Interviewer: The surface this nanobody covers is a patch of strands and neighbouring helices on a RelE family toxin from Bacteroidota, where hydrophobic side chains lie among several glutamates.

The target is: MDKVREVIAYQNHFENFLRKQTEKVQNKIYKVIEAIETLERVPETYLKPIKTKKGLFEARIQLGSNIWRVFCFFDKGKLVILLNGFQKKSQKTPPKEIEKASKLMDQYFAEKDPEKKKRTKK

The starting binder is: QVQLQESGGGLVQPGGSLRLSCAASGFTISPYLMSWVRQAPGEGREWVSYIHVIIPKGYYADSVKGRFTIARDNVKNTLYLLMDSLKSDDTAVYYCARGKSGGGDYYKPEALDVWGQGTQVTVSS

Computed backbone of the complex, before any changes:
């Protein structure tokens, strides 16, 4: 099946999270990534926006009663950048994880076009 | 210094197998798109395979599907190409190459910014 998006990771944050997971969990994460790459419309069961940070999304992974989240964002609509991930152990997403993802997203765009630091970004 | 070094090429009979290795130095391969590209005598560069930067899944040109397998060992910082059922048409210099950070057209030679010297694969008829 043809990809409609590319998924990459920014630095080593996603890889560090992935290495800590069992093979079964890794395989679930891979299936969610494949869905993001191949589905024209990604169901909210796999990918949902974060209300508190514009542009930030969570990839949603479940295995039985256990839940993981991987933060990500879109670059030019066809490129998805993975950030940090965590296992969700309570109903609330830890604010520190959202803040880390937000800072990484801002850092990514600043590095991509340093001249944009001088101009208002739309 | 950023370098890629291929090895494992050689002379092999049709139907034979080879394993190519690509050792990276001066950078770690894990965040980059890594590809194999080949060039037969008198021809342009032909994309052969790339491995997904995240999923342990290879993508292949139609000419090699089902016969070649790309693999990555992040601990050894090495990319591999396992070639089975080799044909005379597979005779070429095989290059390991790194894609630019930030994605793009990952399989096209112009998207690859670090190249190895190549290793010769010859399949005698």
């Amino acid at each position: 099946m043809d990809k409609v998006r590319e998924v990459i990771a920014y630095q080593n944050h996603f890889e560090n999270f992935l290495r800590k997971q069992t093979e079964k969990v890794q395989n679930k994460i891979y299936k969610v990534i494949e869905a993001i790459e191949t589905l024209e419309r990604v169901p909210e069961t796999y990918l949902k926006p974060i209300k508190t940070k514009k542009g930030l999304f969570e990839a949603r992974i479940q295995l039985g009663s256990n839940i993981w989240r991987v933060f990500c964002f879109f670059d030019k609509g066809k490129l998805v950048i993975l950030l940090n991930g965590f296992q969700k152990k309570s109903q609330k997403t830890p604010p520190k994880e959202i803040e880390k993802a937000s800072k990484l997203m801002d850092q990514y765009f600043a590095e991509k076009d340093p001249e944009k630091k001088k101009r208002t970004k739309k | 210094q950023v370098q890629l070094q291929e090895s494992g090429g050689g002379l092999v009979q049709p139907g034979g197998s080879l394993r190519l290795s690509c050792a990276a130095s001066g950078f770690t391969i894990s965040p980059y798109l890594m590809s194999w590209v080949r060039q037969a005598p008198g021809e342009g560069r032909e994309w052969v395979s790339y491995i997904h930067v995240i999923i342990p899944k290879g993508y292949y040109a139609d000419s090699v599907k089902g016969r070649f397998t790309i693999a990555r060992d992040n601990v050894k910082n090495t990319l591999y190409l396992l070639m089975d059922s080799l044909k005379s048409d597979d005779t070429a210099v095989y290059y390991c190459a790194r894609g630019k950070s930030g994605g793009g057209d990952y399989y096209k030679p112009e998207a690859l910014d670090v190249w190895g010297q190549g290793t010769q694969v010859t399949v005698s008829s």

How are its mutants compared?

Designer: Structures and binding changes alike come from computer predictions, with nothing measured at the bench. Each mutant is compared with the parent, meaning the best design so far. Numbering runs sequentially along each chain and follows no antibody scheme.

Interviewer: After S101->P, how well does the nanobody bind?

Designer: About as well as before, by prediction. In CDR3, the serine has no steady contact, while proline rests against target I8. That contact brings no clear benefit, so the parent stays.

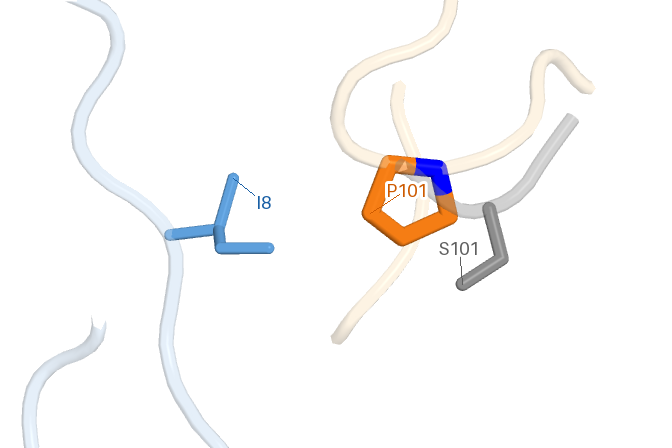
S101->P beside target I8, with the old binder laid onto the new pose, the old side chain gray, the new one orange and the target blue. In every panel, a dashed line is a polar contact in that particular model; the text counts only contacts that most of the models share.

Interviewer: If I55->E were the only difference, would binding remain the same?

Designer: No, it is expected to decrease. This CDR2 isoleucine lies against target Y30, I33 and E34, and the mutant cannot be placed reliably. Glutamate probably gives up hydrophobic packing while bringing a negative charge next to E34.

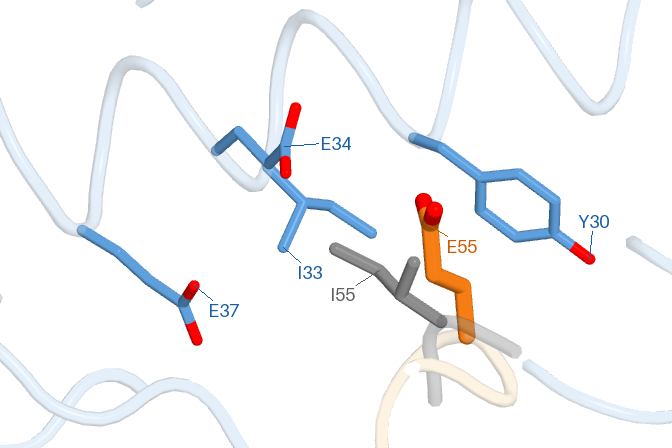
I55->E laid onto the parent's pose, with target Y30, I33, E34 and E37.

Interviewer: Is the P56->I mutant predicted to be the better binder?

Designer: No, it is predicted worse. The CDR2 proline sits against target Y30, and with isoleucine the pose becomes uncertain. Both are hydrophobic, so proline's compact ring or its restraint on the backbone may be what matters.

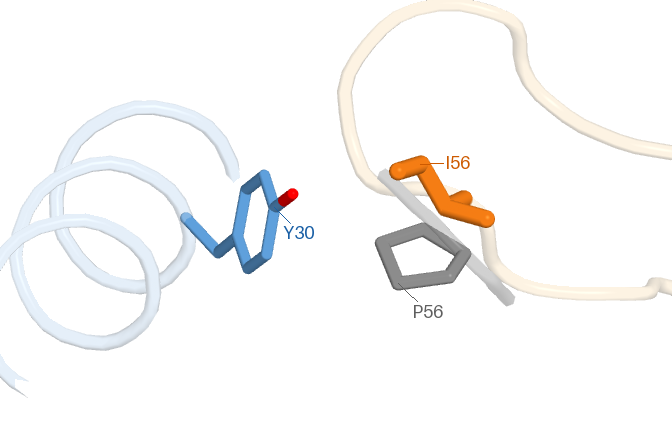
P56->I laid onto the parent's pose, with target Y30.

Interviewer: Tell me whether S30->D affects binding.

Designer: It seems to: predicted binding weakens. The CDR1 serine hydrogen-bonds to target E15, whereas the mutant has no dependable pose. Aspartate cannot donate that bond and probably repels the glutamate.

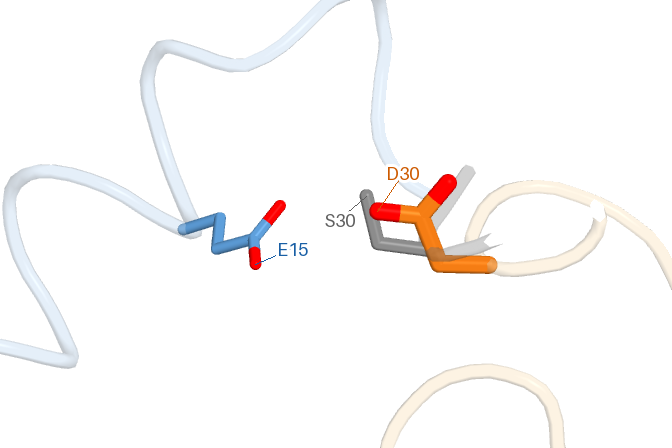
S30->D with target E15.

Interviewer: How well does it bind after H52->L/I54->M?

Designer: Less well, the prediction suggests. In the parent's CDR2, H52 hydrogen-bonds to target E37, and I54 nestles among target V7, I8, F14 and L82. The mutant's placement is unclear. Leucine cannot make the bond and methionine may fit less snugly, but their effects cannot be separated.

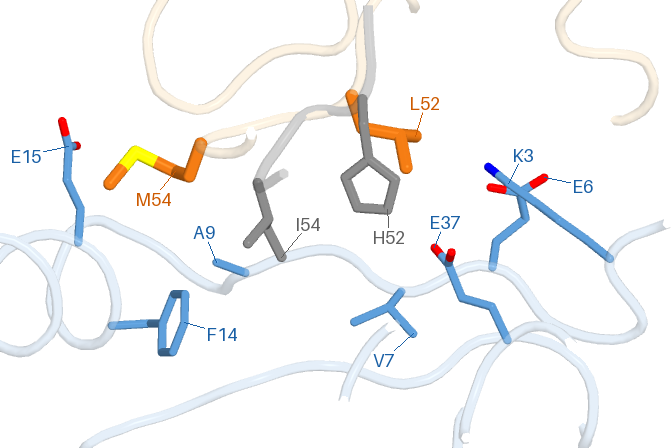
H52->L/I54->M laid onto the parent's pose, with target residues including V7, F14 and E37.

Interviewer: With I54->Y alone, would binding stay the same?

Designer: No, it is predicted to fall. Isoleucine's contacts in that hydrophobic cluster give way to an uncertain pose. Tyrosine is probably too bulky for the space, and its hydroxyl may be costly to bury.

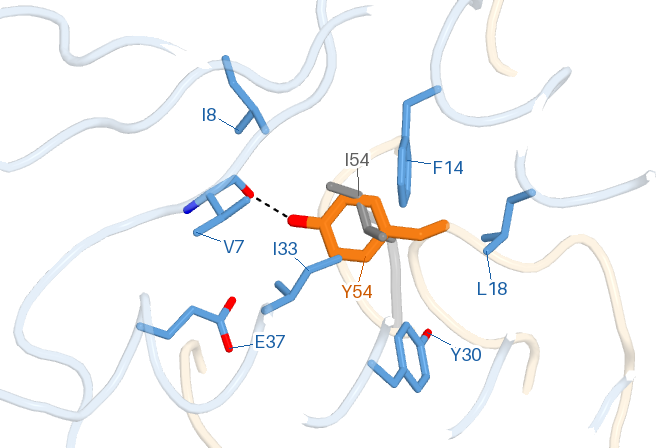
I54->Y with target residues including V7, I8, F14 and I33.

Interviewer: Does H52->R make a better predicted binder?

Designer: No, a worse one. Histidine both touches and hydrogen-bonds to target E37, while the arginine mutant finds no convincing placement. Arginine could pair with glutamate in principle, so size and geometry seem to count for more than charge here.

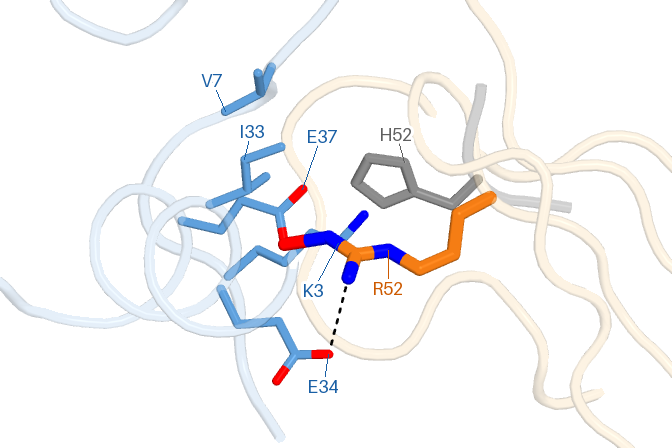
H52->R with target K3, V7, I33, E34 and E37.

Interviewer: Does V53->A/P56->D affect binding?

Designer: Apparently: modelled binding weakens. The parent's V53 meets target I8 and its P56 meets target Y30, but the mutant's contacts cannot be trusted. Trimming the valine or swapping the ring for a charge could each cost packing, and neither is isolated here.

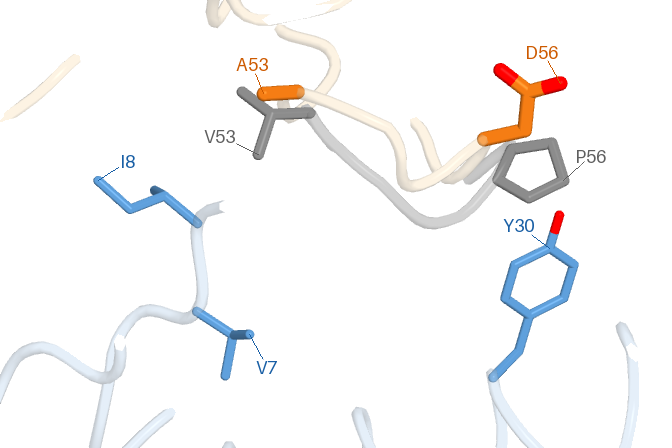
V53->A/P56->D laid onto the parent's pose, with target V7, I8 and Y30.

Interviewer: How does the binder fare after S30->N?

Designer: Its predicted binding is about the same. Asparagine keeps serine's hydrogen bond to target E15 and adds one to target N12. A neutral donor seems to suit this spot where aspartate does not, but the extra bond gives no clear gain, and serine stays.

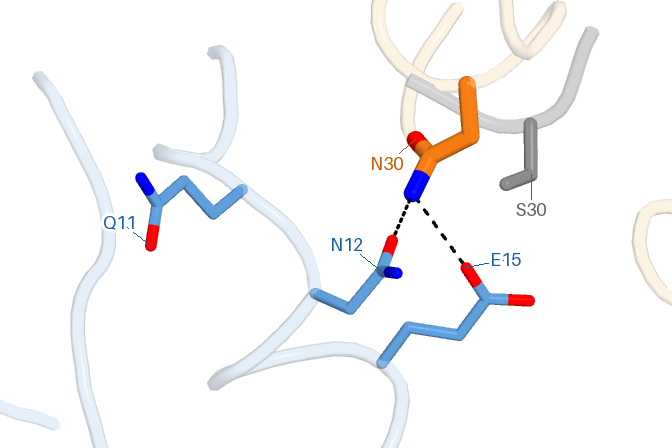
S30->N with target Q11, N12 and E15.

Interviewer: If P31->G/V53->A were the only change, would binding remain the same?

Designer: No, it is predicted to increase, and this becomes the parent. In CDR1, P31 has no steady contact, whereas G31 makes a backbone-to-backbone hydrogen bond with target A9. A53 still touches target I8. The pose shifts, and framework N74 now meets target E15 and hydrogen-bonds to it. Glycine's flexibility and free backbone NH may let the loop pair with the target strand, though neither mutation can take the credit alone.

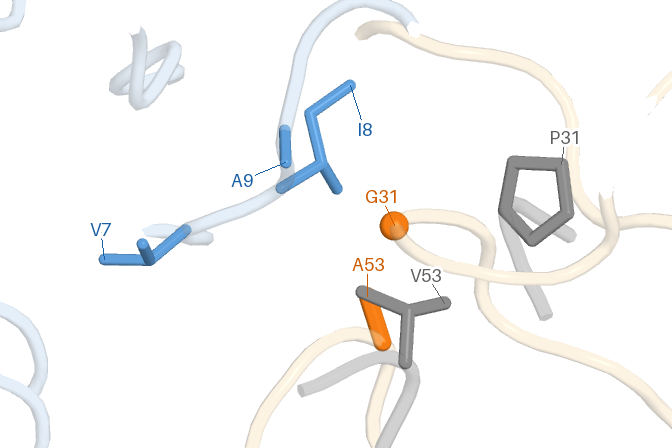
P31->G/V53->A with target V7, I8 and A9.

Interviewer: Is P56->A/G104->D predicted to beat this parent?

Designer: No, it is predicted far worse. Binder P56 leans on target Y30, and G104 in CDR3 just grazes target E6; the mutant has no reliable pose. Losing the ring may hurt, as may putting aspartate near a glutamate.

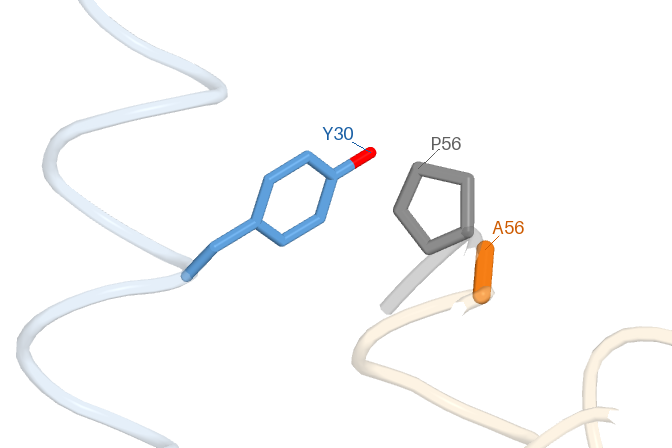
P56->A laid onto the parent's pose, with target Y30.

Interviewer: Tell me whether S101->P affects binding in the current parent.

Designer: It seems to: predicted binding improves greatly, and the mutation is carried forward. Serine only brushes target I8 and L79, while proline settles against I8. The same contact brings no clear gain in the starting design, so it does not explain the result alone. Perhaps the shifted pose lets a stiffer CDR3 pay off.

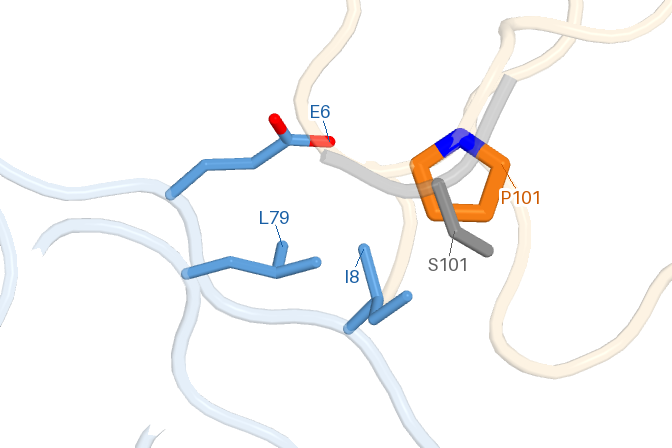
S101->P with target E6, I8 and L79.

Interviewer: After P101->F/G102->W, how well does it bind?

Designer: Far less well, by prediction. F101 keeps the contact with target I8 and adds target Y10 and Y108. W102 reaches target Y108, E111 and K112, but glycine's backbone hydrogen bond to target E6 is gone. As the pose shifts, binder Y50 and Y59 gain contact with target K3, binder Y106 trades its hydrogen bond to E6 for contact with target L79, and binder I54 loses target V7. The large rings probably pull the binder out of a better fit, despite the new contacts.

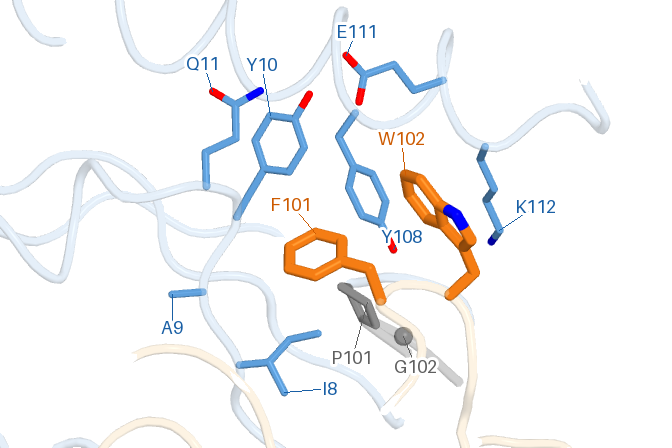
P101->F/G102->W, with the old binder laid onto the new pose and target residues including I8, Y10, Y108, E111 and K112.

Interviewer: Would binding remain the same with just G31->D?

Designer: No, it is expected to drop sharply. Glycine bonds to the backbone of target A9, and the mutant cannot be positioned with confidence. A charged side chain may crowd that close approach or disfavor the backbone shape it needs.

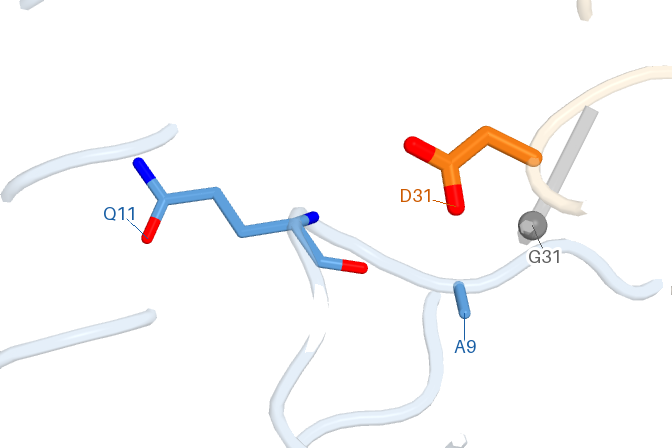
G31->D with target A9 and Q11.

Interviewer: Is the G103->S mutant predicted to bind better?

Designer: Yes, it is predicted better, and it becomes the parent. Glycine and serine alike only skim target E6 from CDR3, while framework V75 gains a contact with target R19. The local contacts don't explain the gain; serine may subtly bias the loop's shape.

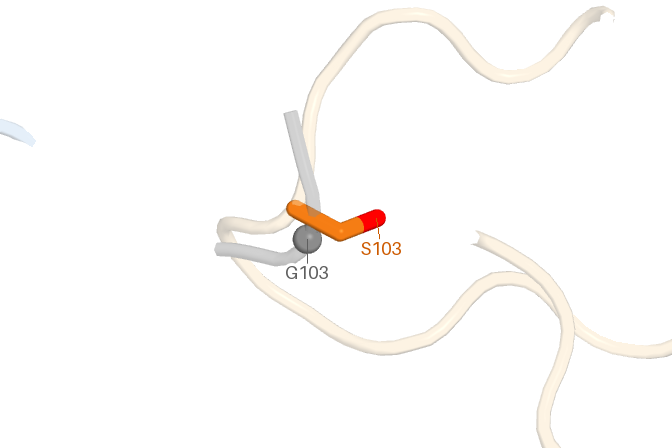
G103->S, with no target residue close enough to be drawn.

Interviewer: Which design ranks best overall?

Designer: The one carrying P31->G/V53->A/S101->P/G103->S. It is predicted to bind far better than the start, with a confidently modelled interface.

Its sequence is: QVQLQESGGGLVQPGGSLRLSCAASGFTISGYLMSWVRQAPGEGREWVSYIHAIIPKGYYADSVKGRFTIARDNVKNTLYLLMDSLKSDDTAVYYCARGKPGSGDYYKPEALDVWGQGTQVTVSS

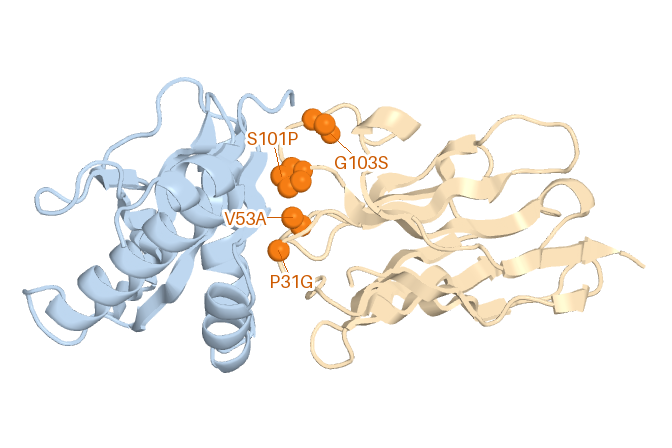
The whole final complex, with the target pale blue, the binder pale orange and side chains that differ from the start as orange spheres.

Interviewer: So what does this target want from a binder?

Designer: The predictions favor a closely fitted, mostly hydrophobic CDR2. Binder I54 sits among target V7, I8, A9, F14, I33 and L82, binder I55 and P56 cover the helix around target Y30, and H52 hydrogen-bonds to target E37.

Along the target strand they favor compact residues: G31 and G102 for backbone hydrogen bonds to target A9 and E6, and A53 and P101 against target I8, with the proline helping only once G31 and A53 are present. Binder Y106 also bonds to E6, and serine is preferred to glycine at 103. Neutral polar S30 and N74 meet target E15, while V75 rests on target R19.

They disfavor acidic side chains near the target's glutamates or at binder position 31, the tested replacements of P56, and extra bulk at 52, at 54, or at 101 and 102 together.